Engineering an antibody Fv against a DUF177 domain-containing protein

The target was a DUF177 domain-containing protein from Clostridia: MLDISHALKNPGRIYPLNVEVQLPELEVMGEVVSFENARITGELLGTGENVSVKGTVSADIIAHCARCLAPVRTSMETQVKETFVRPEKAGADSDAYPIVGTEIELEDLAKDALVLDLPMRFLCSEDCKGLCPKCGANRNERSCKCQEGEDNPFAAIRDLFSK

The starting Fv, numbered sequentially along each chain, was: VH: EVQLQQSGPELVKPGASVKMSCKASGYTYKNIEFHWVKQKPGQGLEWIGYIYLDTGRTKYNEKFKGKATLTSDKSSSTAYMELSSLASEDSAVYYCARTDYSLELGYWGQGTLVTVSA VL: NIMMTQSPSSLAVSAGEKVTMSCKSSQSVFVSAVKINFLAWYQQKPGQSPKLLIYWGSNRYSGVPDRFTGSGSGTDFTLTISSVQAEDLAVYYCHQARGTSTFGGGTKLEIK

All structures and binding effects here were predicted by computation, and experiments might show otherwise.

1. The combination of heavy S102Y, heavy L103I and light G99Y was likely a large setback for predicted binding. Heavy L103 had rested against target P71, V72 and R73, heavy S102 had grazed target P71, and the backbone of light G99 had hydrogen-bonded to target E36. The variant could not be placed reliably on the target. Two new aromatic rings may have crowded the interface, but no single replacement could be blamed. The starting Fv remained the working design.

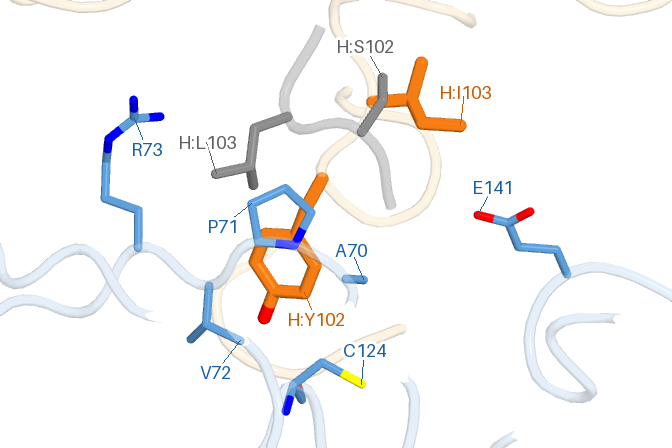
Heavy S102Y and L103I are laid onto the earlier pose near target P71, V72 and R73, with old side chains gray, new ones orange and target residues blue. The close-ups each come from a single predicted structure, whose polar contacts are dashed; only those that persist from model to model count as bonds in the text.

2. Had the binder taken on light V34T, the predicted result would have been a loss of binding. In CDR-L1, valine had lain against target I62, A63, H64 and P71. Threonine added a backbone hydrogen bond to target H64 but let go of I62 and P71, and light V31 also lost target I62. A hydroxyl in place of a methyl group probably suited this largely nonpolar patch poorly.

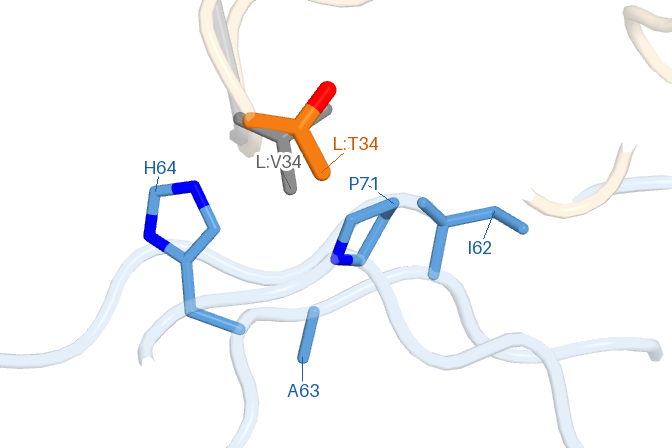
Light V34T is shown with target I62, A63, H64 and P71.

3. The variant with heavy Y101H, light S32K and light V34E was modelled as a severely compromised binder. Heavy Y101 had touched target E141, light S32 had hydrogen-bonded to target E25, and light V34 had covered the patch around target I62. No dependable complex emerged. Burying a glutamate on that patch was a plausible cost, though the other replacements may have contributed.

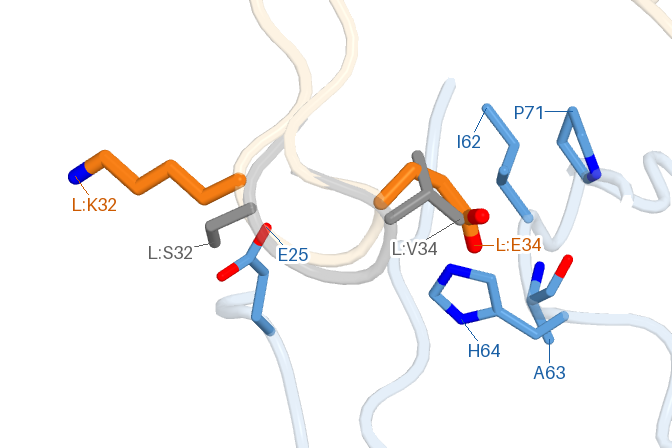
Light V34E and S32K are shown with target E25, I62, H64 and P71.

4. Light A33V was predicted to be a setback. This CDR-L1 alanine had fitted against target V32, V33 and S34 while its backbone hydrogen-bonded to target E25. Valine kept only the contacts with the two target valines, suggesting that its extra bulk shifted the loop. Elsewhere, heavy R57 gained a salt bridge to target D60 and lost a bond to the backbone of target S75.

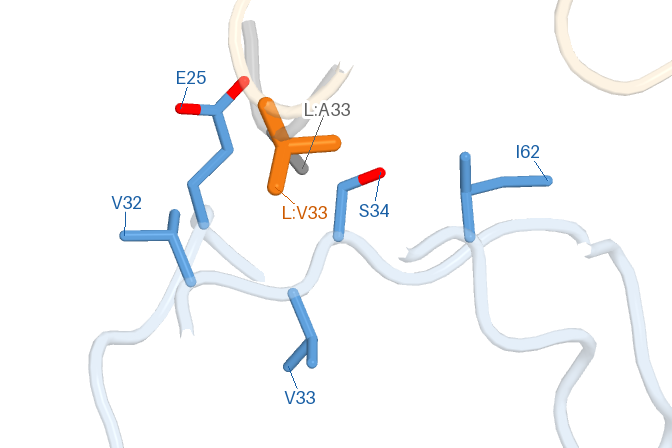
Light A33V is shown with target E25, V32, V33 and S34.

5. With heavy L103G, light A33G and light V34T, the expected result was a large loss of binding. The original side chains had supplied nonpolar contact along target V32 to S34, I62 to H64 and P71 to R73. The variant found no trustworthy placement. Lost packing and the added flexibility of two glycines offered a reasonable explanation, although their effects could not be separated.

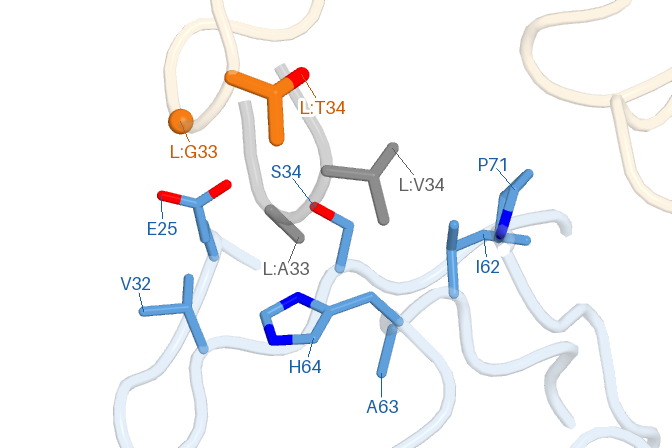
Light A33G and V34T are laid onto the earlier pose near target E25, V32, I62 and P71.

6. The variant pairing heavy L103V with light A97G behaved in the prediction as a much poorer binder. Both original residues had met target R73, the CDR-H3 leucine through its side chain and the CDR-L3 alanine through a backbone hydrogen bond. The new geometry was too uncertain to read. Trimming both may have removed support around that arginine.

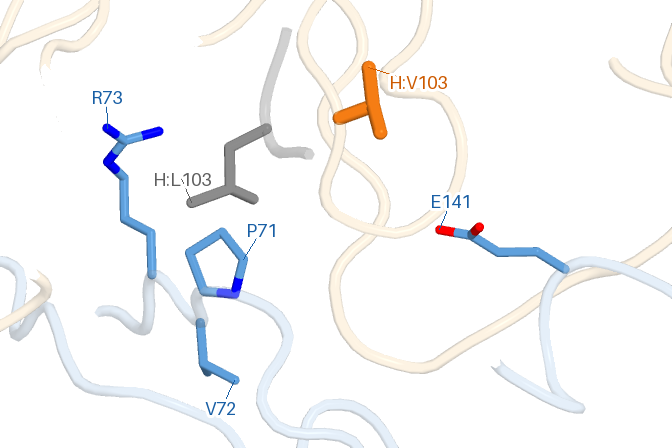
Heavy L103V is laid onto the earlier pose near target P71, V72, R73 and E141.

7. Heavy K59W was likely an improvement in computed binding. The CDR-H2 lysine had touched only target N37, whereas tryptophan spread across target E20, N37 and R39. A broad indole ring can lie against the flat ends and methylene groups of polar side chains, which probably helped here. Heavy Y50 also gained a hydrogen bond to target N37, and heavy K30 a salt bridge to target E126. This variant became the working design.

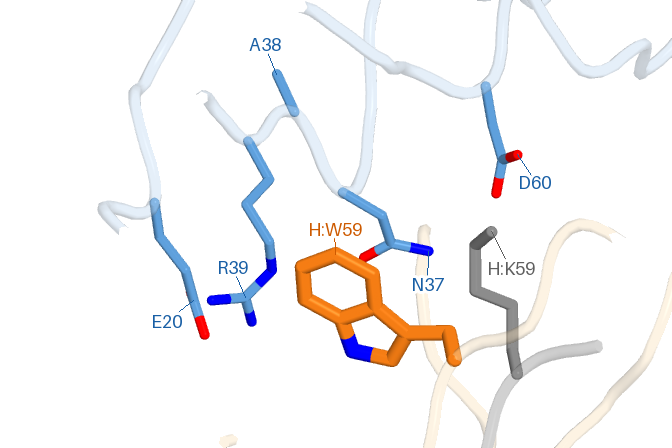
Heavy K59W is shown with target E20, N37 and R39.

8. Had the binder adopted heavy Y50W and light G99L, its predicted binding would have weakened. In CDR-H2, tyrosine had hydrogen-bonded to target N37 and D60, while tryptophan instead leaned on target R73. In CDR-L3, leucine touched target E36 but lacked the glycine's backbone bond to target N37. Both sites exchanged hydrogen bonds for packing, and either exchange could have caused the loss.

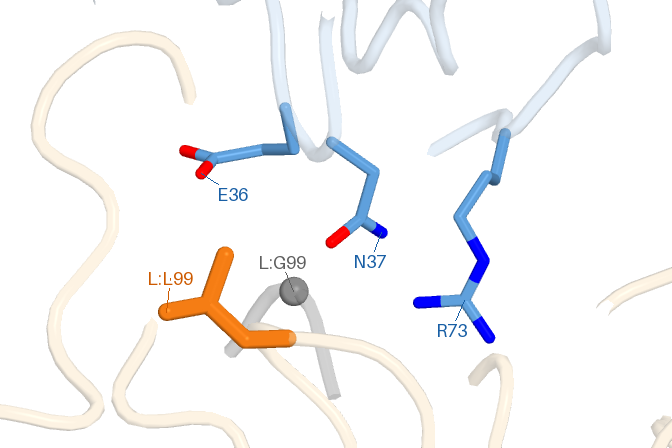
Light G99L is shown with target E36, N37 and R73.

9. The variant with heavy Y52F and light V34A was modelled as roughly equivalent to the working design. Without its hydroxyl, the CDR-H2 ring lost a hydrogen bond to target D60, but it stayed against target D60, T74 and S75 and added R73. Alanine made fewer packing contacts than valine, yet kept target P71 and gained a backbone bond to target H64. Gains and losses may have cancelled, and neither replacement was kept.

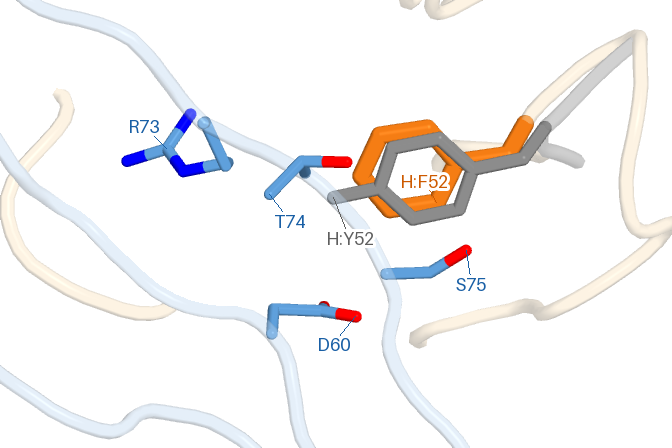
Heavy Y52F is shown with target D60, R73, T74 and S75.

10. Together, heavy Y52W, heavy Y107S and light I36L were a predicted improvement. Tryptophan preserved the hydrogen bond to target D60 and extended the ring's coverage of target D60, T74 and S75 to R73. Heavy position 107 had no lasting target contact in either form, and light L36 met target P71 as isoleucine had. Heavy Y50 gained a bond to target R73, and heavy K65 a salt bridge to target E20. The larger ring was the most visible change, but its contribution was not isolated. All three replacements were carried forward.

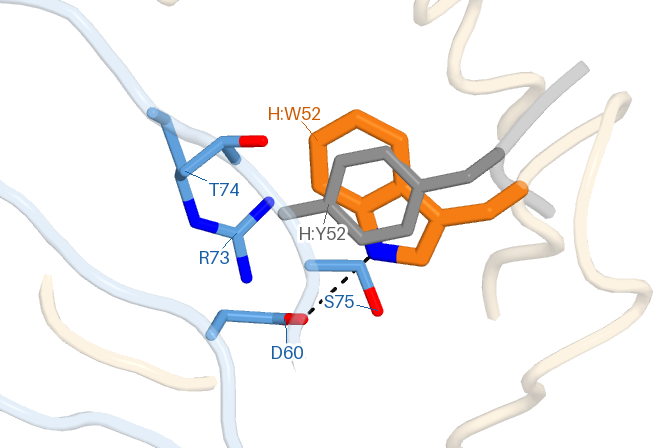
Heavy Y52W is shown with target D60, R73, T74 and S75.

11. With heavy R57T, the expected result was a loss of binding. In the working design, this CDR-H2 arginine formed a salt bridge with target D60, hydrogen-bonded to target S58 and the N37 backbone, and lay along target S58 and A59. Threonine offered only a hydrogen bond to target E77. New polar contacts elsewhere apparently could not make up for arginine's reach and charge.

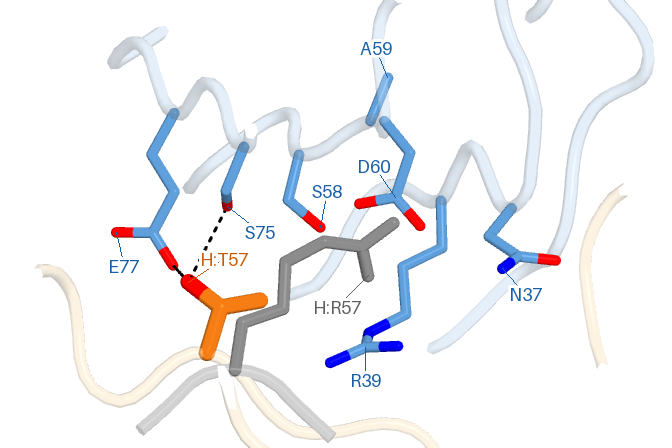
Heavy R57T is shown with target N37, S58, D60 and E77.

12. The variant carrying light L36E and G99R behaved in the prediction as a compromised binder. Leucine had sat against target P71, a nonpolar ring that glutamate scarcely reached. Arginine only brushed target Q22 and E36, and the glycine's backbone bonds to target E36 and N37 disappeared. Neither new charge found a salt bridge on the target to offset these losses.

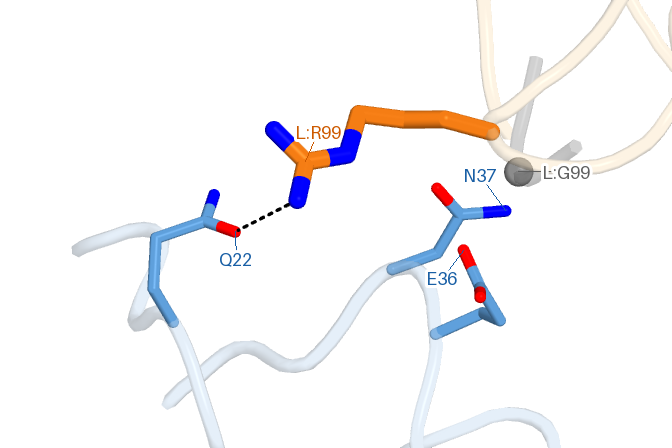
Light G99R is shown with target Q22, E36 and N37.

13. Heavy Y50H with heavy L103I was likely a setback for modelled binding. Tyrosine had hydrogen-bonded to target N37, D60 and R73, all of which the shorter histidine hardly met. Isoleucine retained leucine's contacts with target P71, V72 and R73. This pointed toward the lost hydrogen bonds, although a cost from isoleucine's different branching could not be excluded.

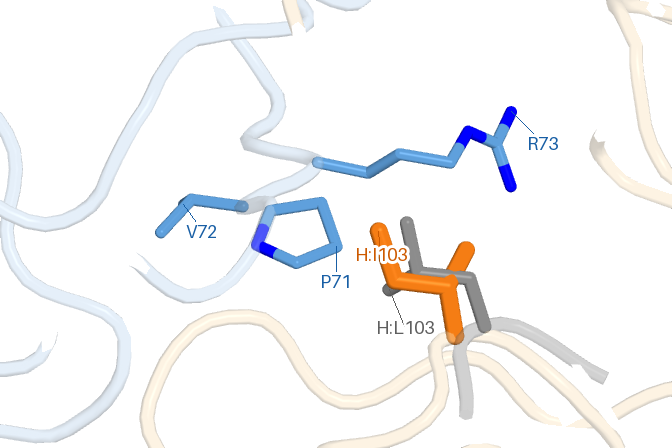
Heavy L103I is shown with target P71, V72 and R73.

14. Had the binder taken on light A33T and G99L, the computed result would have been weaker binding. Threonine kept alanine's backbone bond to target E25 and added side-chain bonds to target E25 and S34. However, light V31 lost target I62 and light V34 lost target A63. Leucine made no stable contact where glycine had bonded to target E36 and N37. The new hydrogen bonds apparently did not outweigh the disturbance to the two loops.

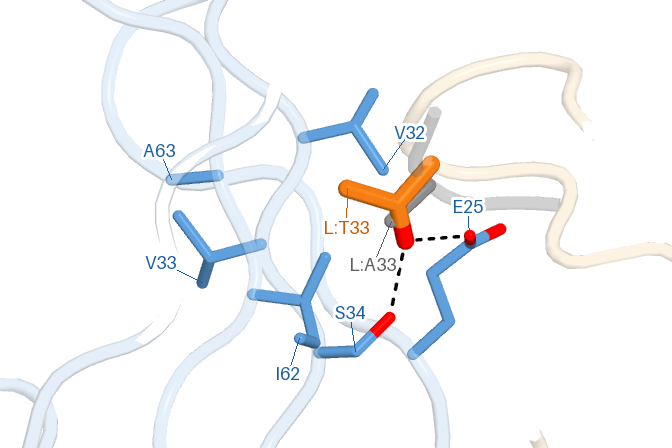
Light A33T is shown with target E25, V32, V33, S34 and I62.

15. Variant heavy R57F was modelled as a compromised binder. Phenylalanine stayed against target S58 but could not reproduce arginine's salt bridge to target D60 or its hydrogen bonds to target N37 and S58. Taken with the threonine result, this suggested that the site needed a long, positively charged hydrogen-bond donor more than it needed bulk.

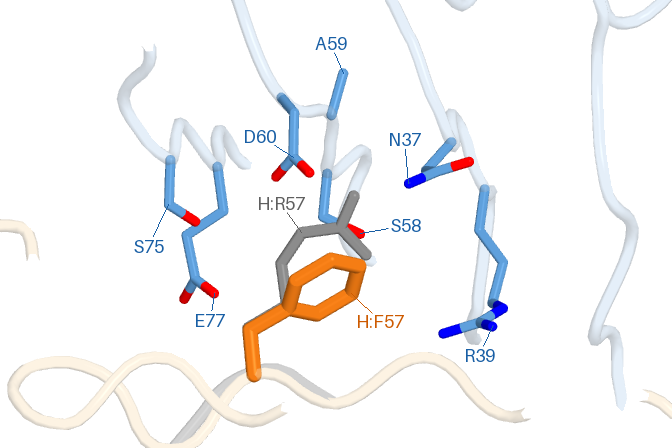
Heavy R57F is shown with target N37, S58, A59 and D60.

16. Heavy E33Q with heavy T55N was predicted to be an improvement. The CDR-H1 glutamate had formed a salt bridge with target R73, whereas glutamine only skimmed target D60 and R73. In CDR-H2, asparagine turned threonine's marginal contact with target S75 into a hydrogen bond. Target R73 lost its bond to heavy Y50 and gained one to the backbone of light A97. Removing a negative charge near target D60 may have offset the lost salt bridge, but the contacts did not settle which replacement helped. Both entered the working design.

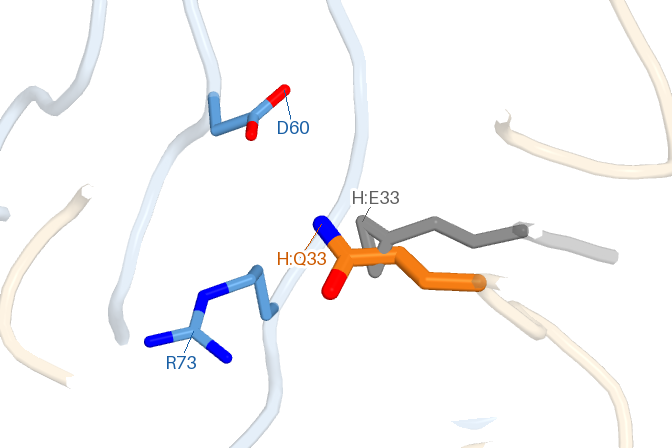
Heavy E33Q is shown with target D60 and R73.

17. With light T100S, the expected result was essentially no change in binding. The CDR-L3 threonine had only grazed target N37, and serine bonded to it through its backbone. Heavy W59 also gained a bond to target N37, while light G99 lost its own. The hydrogen bonds seemed mostly to have been redistributed, and the replacement was not kept.

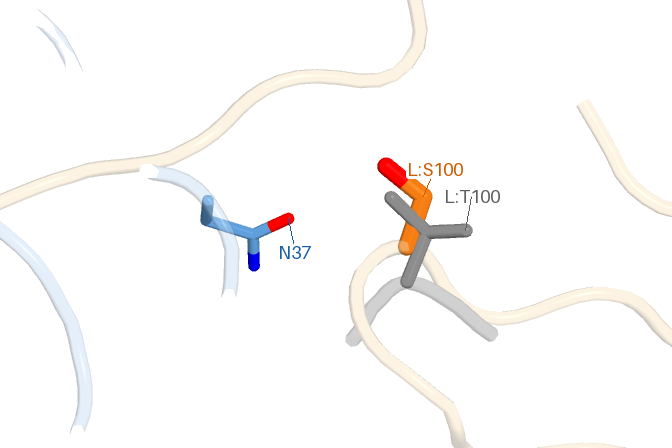
Light T100S is shown with target N37.

The best design overall was variant 16, which was predicted to bind far better than the starting Fv. It carried heavy E33Q, Y52W, T55N, K59W and Y107S, together with light I36L.

Its sequence was: VH: EVQLQQSGPELVKPGASVKMSCKASGYTYKNIQFHWVKQKPGQGLEWIGYIWLDNGRTWYNEKFKGKATLTSDKSSSTAYMELSSLASEDSAVYYCARTDYSLELGSWGQGTLVTVSA VL: NIMMTQSPSSLAVSAGEKVTMSCKSSQSVFVSAVKLNFLAWYQQKPGQSPKLLIYWGSNRYSGVPDRFTGSGSGTDFTLTISSVQAEDLAVYYCHQARGTSTFGGGTKLEIK

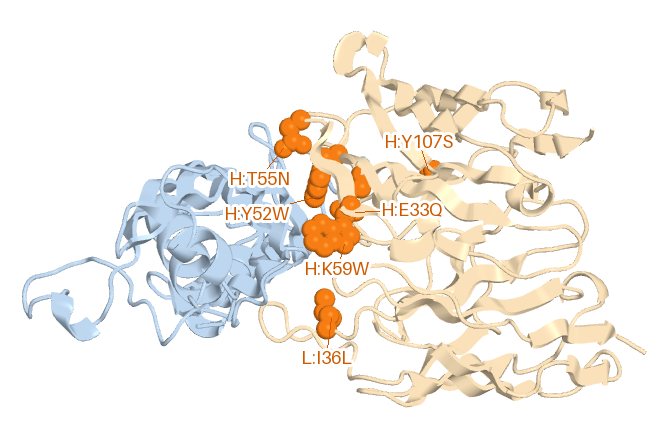
The final complex is shown with the target pale blue, the binder pale orange and the side chains that differ from the start as orange spheres.

Against this target, the predictions favored a CDR-H2 that combined broad aromatic surfaces with hydrogen bonds around target N37 and D60. Tryptophan at heavy 59 was the only gain traced to a single replacement, and arginine at heavy 57 outperformed both alternatives. Evidence from combined replacements supported tyrosine at heavy 50, tryptophan at heavy 52, asparagine at heavy 55 and, in CDR-H1, neutral glutamine at heavy 33.

Around target I62 and P71, the predictions favored nonpolar side chains: leucine at heavy 103 and light 36, and valine at light 34, where alanine was tolerated in one pairing. They also favored small residues where the backbone made hydrogen bonds, namely alanine at light 33 and glycine at light 99. The changes to avoid, several seen only in combination, were added bulk at those two small positions, polar or charged groups at light 34 and 36, a shortened side chain at heavy 103, and loss of the polar network made by heavy Y50 and R57.